User: The target is the Derepression protein from Enterobacterales, possibly just one domain of it: MAHLSIEAYHKLNRASAVSQFVGGDLQRREMNGLHQLYIPQIFSYLHEDISFVLEELKAKGLCQEFLSQGGLSELHGGE

The starting design is an 87-residue minibinder: SEDEGLTPEEKVRRRIILKQIASDSKDVSETNDALGDVGKKIAEALKKKGDEGAEELLKKLMKKALKIIIARHKAVAALRAPLIALN

Co-folded model of the target and the binder:
């Protein structure tokens, strides 16, 4: 049974906590220039962390259904 | 097969969990792409700060960023549960 590496779990948890903090901060505060400067960097960081997790899930076959959209179960004679 | 030796109930539970992971991973992938995209658009808009309409565009993008980070947080949280259950 495949299951996430410790690194992937850390990235998933970190991305969740940072997303919750940033989302709450943006909801509670008047948006300002500091938010504008940091959001591209934070979003890039969060994007990378979750991309790592998604790639590990793909590599371990855990998200095969969303990748295949009707699957390799269809066979064509010309293949 | 990793399913070999599982009871019928264990096979059903595993299949349900794997289906949930696949569905949640799709939601995470879509919202993660949106998050990356809006981050890039905000960076691009910042380069045009001072131009006509740039401040309004930045305000719109920041509101969109808020919606996207909330949606992504929910999608990520939803994915965590079945991954833990698969243990």
């Amino acid at each position: 049974m495949a299951h996430l590496s410790i690194e992937a779990y850390h990235k998933l948890n970190r991305a969740s906590a940072v997303s919750q903090f940033v989302g709450g901060d943006l909801q509670r505060r008047e948006m300002n220039g500091l938010h504008q400067l940091y959001i591209p960097q934070i979003f890039s960081y969060l994007h990378e962390d979750i991309s790592f997790v998604l790639e590990e899930l793909k590599a371990k076959g855990l998200c095969q259904e969303f990748l295949s959209q009707g699957g390799l179960s269809e066979l064509h004679g010309g293949e | 097969s990793e399913d070999e030796g599982l009871t019928p109930e264990e096979k059903v539970r595993r299949r349900i969990i794997l289906k949930q992971i696949a569905s949640d991973s799709k939601d995470v992938s879509e919202t993660n792409d949106a998050l990356g995209d809006v981050g890039k658009k905000i960076a691009e808009a910042l380069k045009k700060k001072g131009d006509e309409g740039a401040e309004e565009l930045l305000k719109k993008l920041m509101k969109k960023a808020l919606k996207i980070i909330i949606a992504r947080h929910k999608a990520v949280a939803a994915l965590r549960a079945p991954l833990i259950a698969l243990n």

What does the site look like?

Reply: All structures and binding effects described here are computed predictions, not measurements. The binder lays two helices across a mostly helical surface. Binder L35, V38, A65 and I69 gather around target F43, and binder M62 sits against target M31, H35, Q36 and I39. Binder N32, R72, H73 and R80 supply hydrogen bonds. Each step is compared with the parent, the best design so far.

User: Does M62->Y/I69->Y leave binding better or worse than the starting design?

Reply: Far worse, by prediction. Both positions are on helix 2, where M62 fits beside target M31 and I39, and I69 meets target S19, V22 and F43. Two tyrosines may be too bulky here, but the variant has no reliable pose, and neither swap can be singled out.

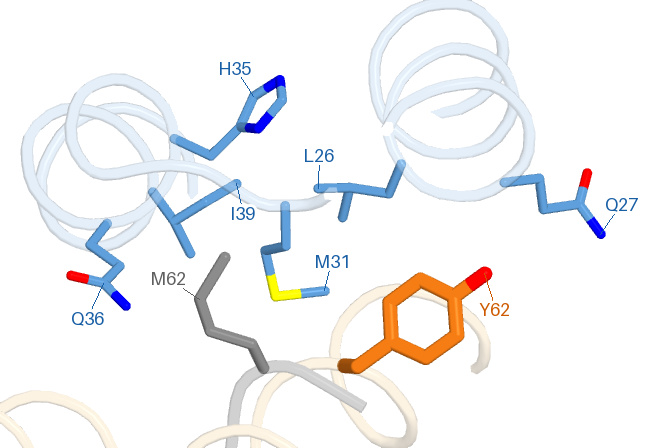
M62->Y is overlaid on the parent's pose near target M31, H35, Q36 and I39, with the old side chain gray, the new one orange and target residues blue. Here and below, any dashes link polar atoms that lie close in one sampled model; the text goes by what most predictions agree on, which may be fewer bonds.

User: Explain what A43->E/A65->I does to binding.

Reply: It severely impairs predicted binding. In the parent, A43 on helix 1 rests against target P40, and A65 on helix 2 against target F43. No dependable complex emerges, perhaps because these close approaches leave little room for a charged or branched side chain.

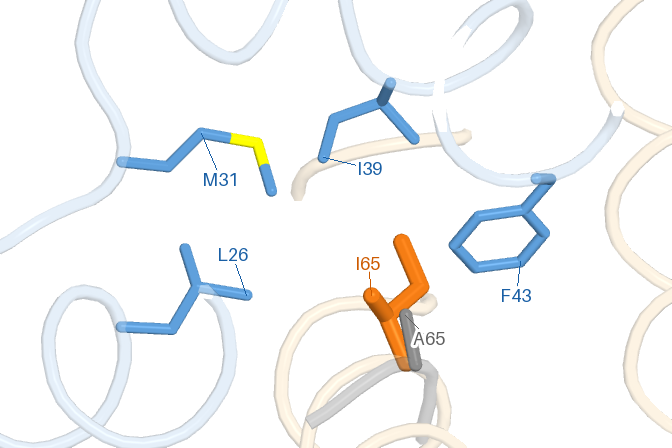
A65->I is shown with target L26, M31, I39 and F43.

User: Is G39->W/L66->F likely to hurt the interaction?

Reply: Yes, it is expected to hurt badly. Binder G39 on helix 1 only grazes target P40 and F43, while L66 on helix 2 lies against target G23, L26 and Q27. Large rings could force the helices off the target, though the variant's placement is too uncertain to confirm that.

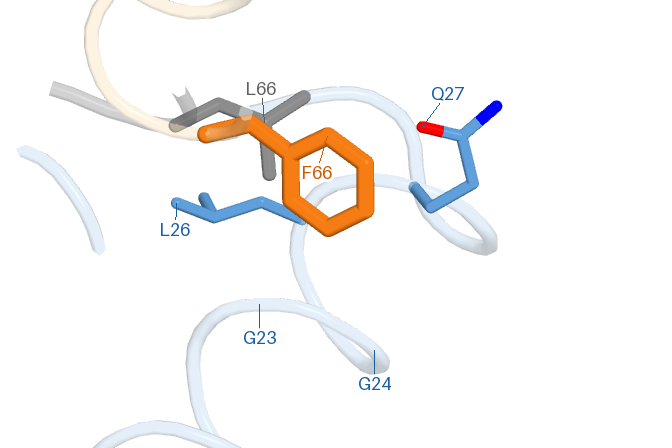
L66->F is shown with target G23, L26 and Q27.

User: Predict the consequence of M62->L/H73->A for target engagement.

Reply: Probably much weaker engagement, with no settled pose in the prediction. Leucine is shorter and more branched than the methionine beside target M31 and I39. Alanine removes the helix 2 histidine that hydrogen-bonds to the backbone of target S16 and touches S19 and Q20. Either change could matter.

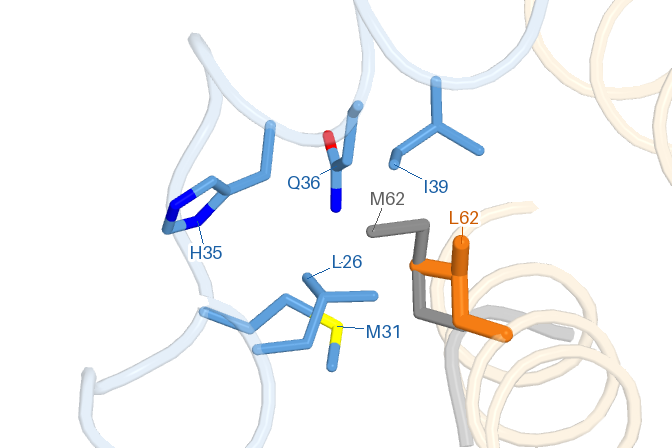
M62->L is overlaid on the parent's pose near target M31, H35, Q36 and I39.

User: How would you describe the impact of A22->I/R80->H?

Reply: Strongly negative in the prediction, so the starting design is still the parent. Binder A22 on helix 1 skims the target around L62 and F66. Binder R80 on helix 2 lies along target L12 and hydrogen-bonds to N13. Histidine may lack that reach, or isoleucine may crowd its neighbors, but there is no trustworthy pose to decide.

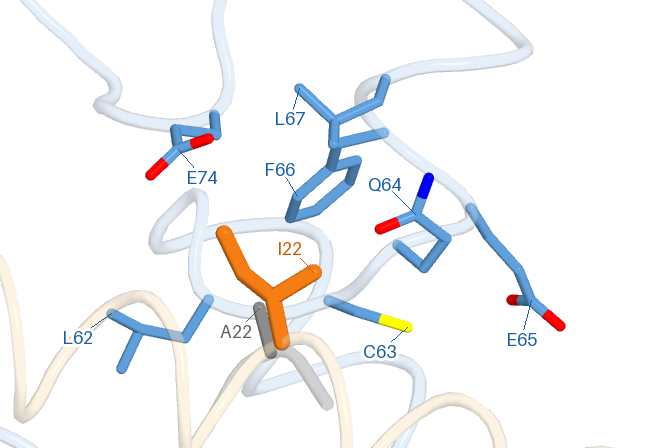
A22->I is shown with target L62, C63, E65 and F66.

User: Is the D51->E/L66->K version a better binder than the parent?

Reply: Yes, it is predicted to be better, and it becomes the parent. Binder position 51 lies in a loop, with no lasting target contact either way. K66 keeps the leucine's contacts with target L26 and Q27 and trades G23 for M31. Lysine's long hydrocarbon stem can pack while its charged tip stays in water, which may explain the gain, although the swap is not tested alone.

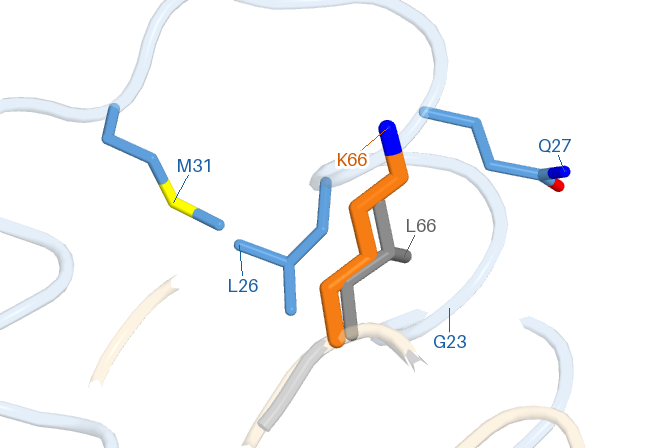
L66->K is shown with target G23, L26, Q27 and M31.

User: Does T31->A/I69->V leave binding better or worse than this parent?

Reply: Worse, as modelled. Binder position 31 on helix 1 has no stable contact before or after. V69 still touches target F43 but loses S19 and V22. The shorter side chain probably underfills the space, despite new contacts elsewhere with target L46 and I50.

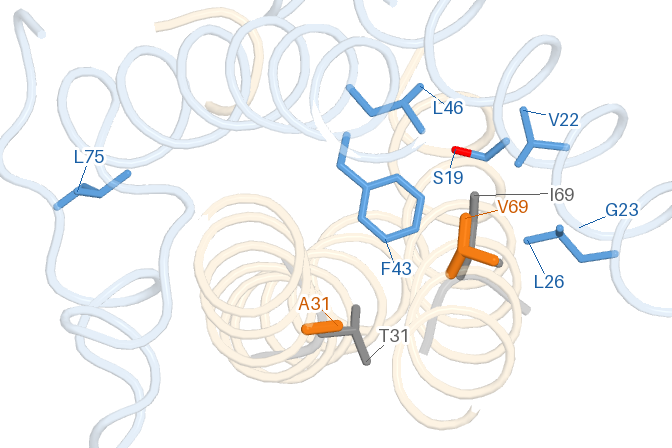
T31->A/I69->V is shown with target S19, V22, F43 and L46.

User: What does E9->A/H73->N do to binding?

Reply: It leaves predicted binding about unchanged, so the parent stays. Binder position 9 on helix 1 does not engage the target. N73 gives up the histidine's hydrogen bond to target S16 but bonds to both the backbone and side chain of S19, and still touches Q20. One polar arrangement seems to substitute for another.

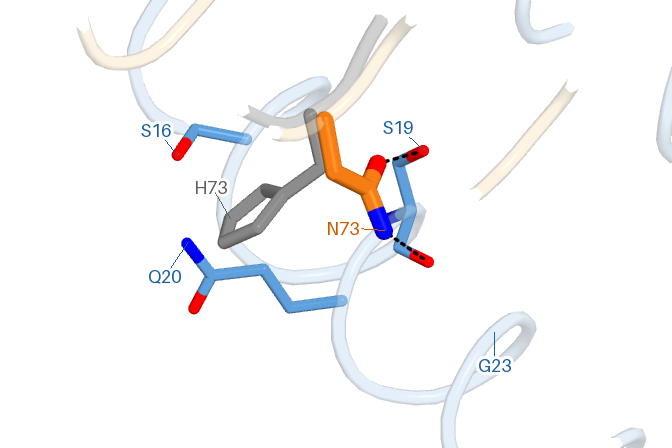
H73->N is shown with target S16, S19 and Q20.

User: Is V38->I/L86->E likely to hurt the interaction?

Reply: Yes, the computed loss is large, and no clear binding mode remains. Binder V38 on helix 1 presses on target F43, where an extra carbon may not fit. Binder L86, at the end of helix 2, only brushes target M1, A2 and L62, and a charge may be unwelcome beside those nonpolar side chains.

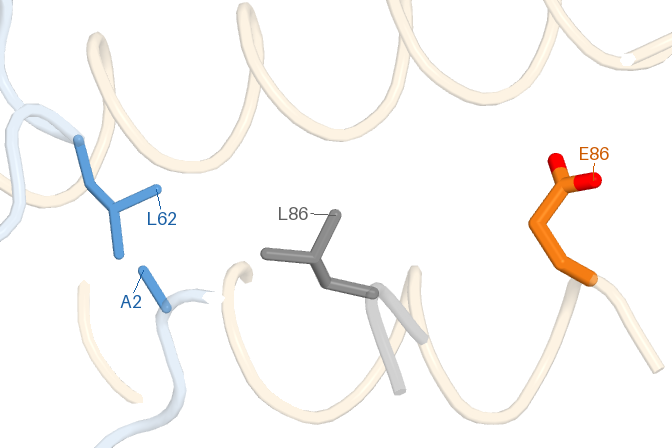
L86->E is overlaid on the parent's pose near target A2 and L62.

User: Predict the consequence of E2->W/S29->V for engagement.

Reply: Much weaker engagement is predicted, without a reliable pose. Binder E2, in the opening loop, hydrogen-bonds to the backbone of target M1, and S29 on helix 1 grazes target L54. Tryptophan removes a carboxylate and valine adds branching, but such modest contacts do not readily explain so large a drop.

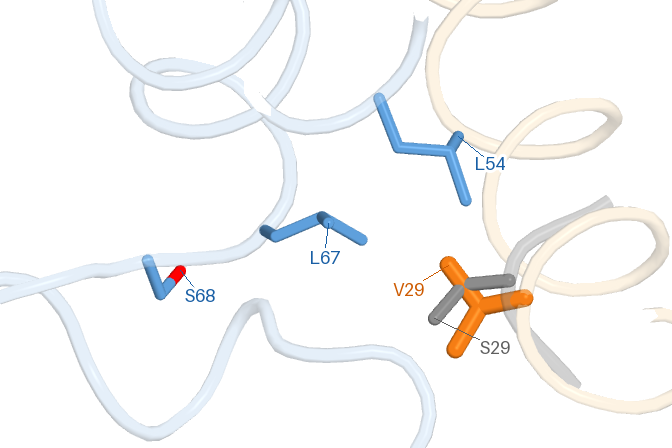
S29->V is shown with target L54, L67 and S68.

User: How would you describe the impact of L58->T/I69->M?

Reply: Negative, according to the prediction. Binder position 58 on helix 2 touches target Q36 either way. M69 keeps the isoleucine's partners and adds target L46, while binder L35 loses target H47 and binder L83 loses its backbone hydrogen bond to target Y9. Flexible methionine may fit less snugly, or threonine may weaken the helix. An added contact does not guarantee a gain.

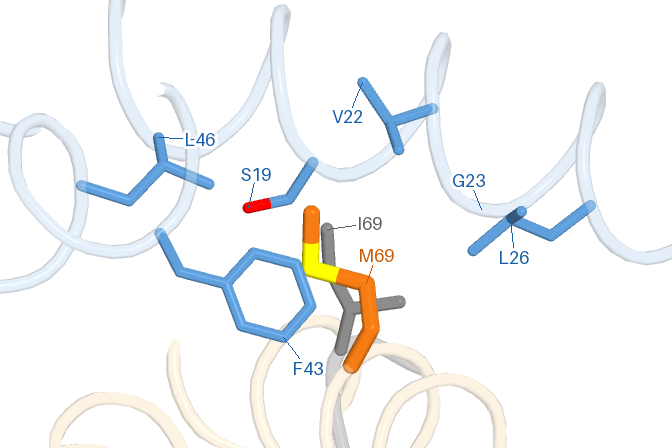
I69->M is shown with target S19, V22, F43 and L46.

User: Is the I16->R/R72->F version a better binder than the parent?

Reply: Yes, far better by prediction, and both swaps carry forward. Binder position 16 on helix 1 makes no persistent contact in either form. On helix 2, R72 hydrogen-bonds to target S19 and the backbone of L46, whereas F72 nestles against target S19, L46 and I50. The ring likely drives the gain by covering nonpolar surface without burying a charge. Nearby, binder L35 gains target L46, binder V76 gains target A15, and binder H73 adds a hydrogen bond to target S19, though two hydrogen bonds elsewhere disappear.

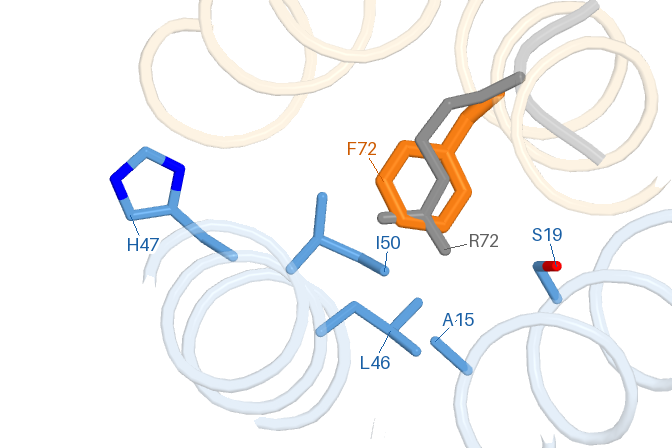
R72->F is shown with target A15, S19, L46, H47 and I50.

User: Does N32->Y/F72->S leave binding better or worse?

Reply: Worse, in the prediction. Binder S72 has no regular contact with the target. On helix 1, N32 touches target H47 and I50 and hydrogen-bonds to S51, while Y32 instead takes up the phenylalanine's former partners, target S19, L46 and I50. A ring supplied from the other helix apparently cannot make up for losing both original side chains.

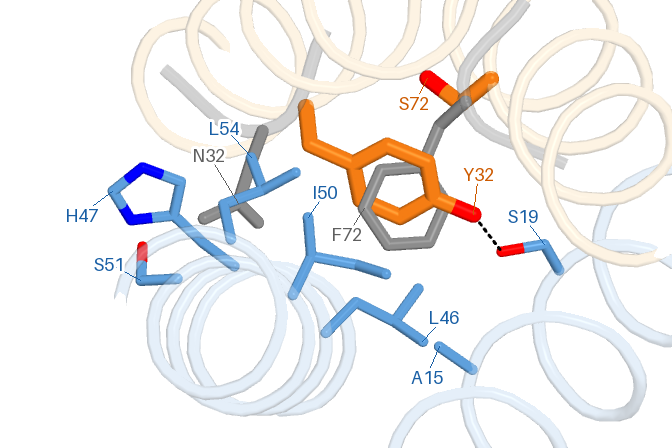
N32->Y/F72->S is shown with target S19, L46, H47, I50 and S51.

User: Explain what R15->K/K63->L does to binding.

Reply: It leaves computed binding about the same and is not kept. Binder position 15 on helix 1 has no consistent target contact, and position 63 on helix 2 only skims target M31 as either residue. A hydrophobic side chain probably offers little when it buries so little.

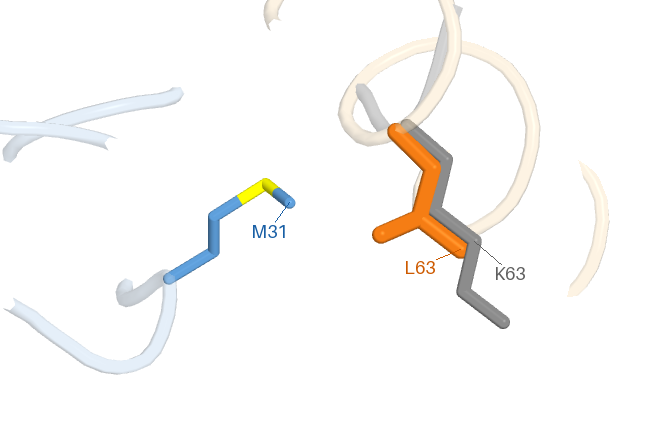
K63->L is shown with target M31.

User: Is R14->A/A77->M likely to hurt the interaction?

Reply: No, it is expected to stay about the same, and the parent is unchanged. Binder A14 on helix 1 loses a faint touch on target M1, and M77 on helix 2 grazes target S16 just as alanine does. Hydrogen bonds to target Y9 rearrange without an evident net effect.

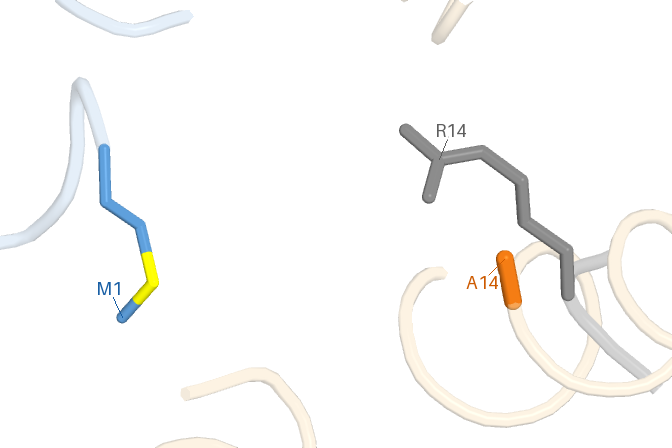
R14->A is shown with target M1.

User: Predict the consequence of G36->A/H73->S for engagement.

Reply: Essentially no change is predicted, so this step is not carried forward. Binder A36 on helix 1 settles against target H47, while binder L35 loses that contact. S73 still touches target S19 and Q20 but lacks the histidine's hydrogen bonds. Those bonds may be dispensable, or the alanine may offset their loss.

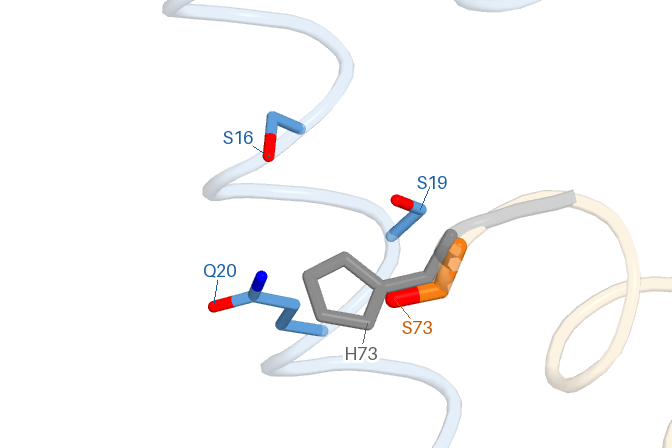
H73->S is shown with target S16, S19 and Q20.

User: Which design is best overall?

Reply: The one carrying I16->R/D51->E/L66->K/R72->F. It is predicted to bind far better than the start, with a confidently modelled interface. Its sequence is: SEDEGLTPEEKVRRRRILKQIASDSKDVSETNDALGDVGKKIAEALKKKGEEGAEELLKKLMKKAKKIIIAFHKAVAALRAPLIALN

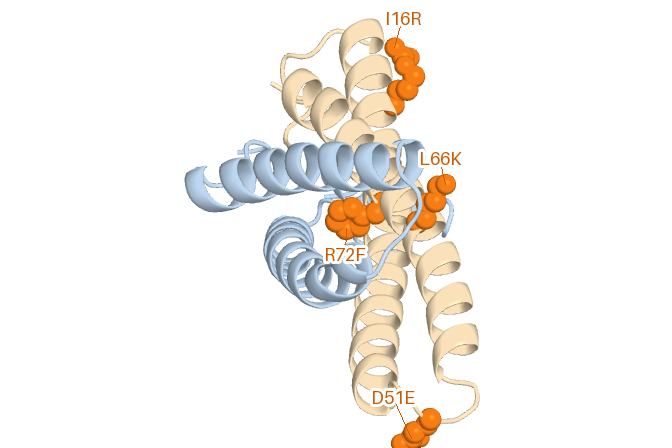
The final complex shows the target in pale blue and the binder in pale orange, with side chains that differ from the start as orange spheres.

User: What does this target want from a binder?

Reply: The predictions favor close nonpolar packing on two neighboring patches. Around target F43 and P40, they favor the existing fit of binder L35, V38 and I69, with small residues at 39, 43 and 65. At target L46 and I50, they favor phenylalanine at binder 72, with N32 alongside bonding to target S51. Flanking these patches, the best design has flexible M62 and K66 near target M31, and a long, polar R80 reaching target Y9 and N13. Binder 73 appears to tolerate smaller polar residues, and swaps at 9, 14, 15, 63 and 77 seem to matter little.

The predictions argue against adding bulk around target F43, replacing binder M62 or I69, or giving up the ring at 72. Because every step pairs two swaps, these preferences for single positions remain inferences.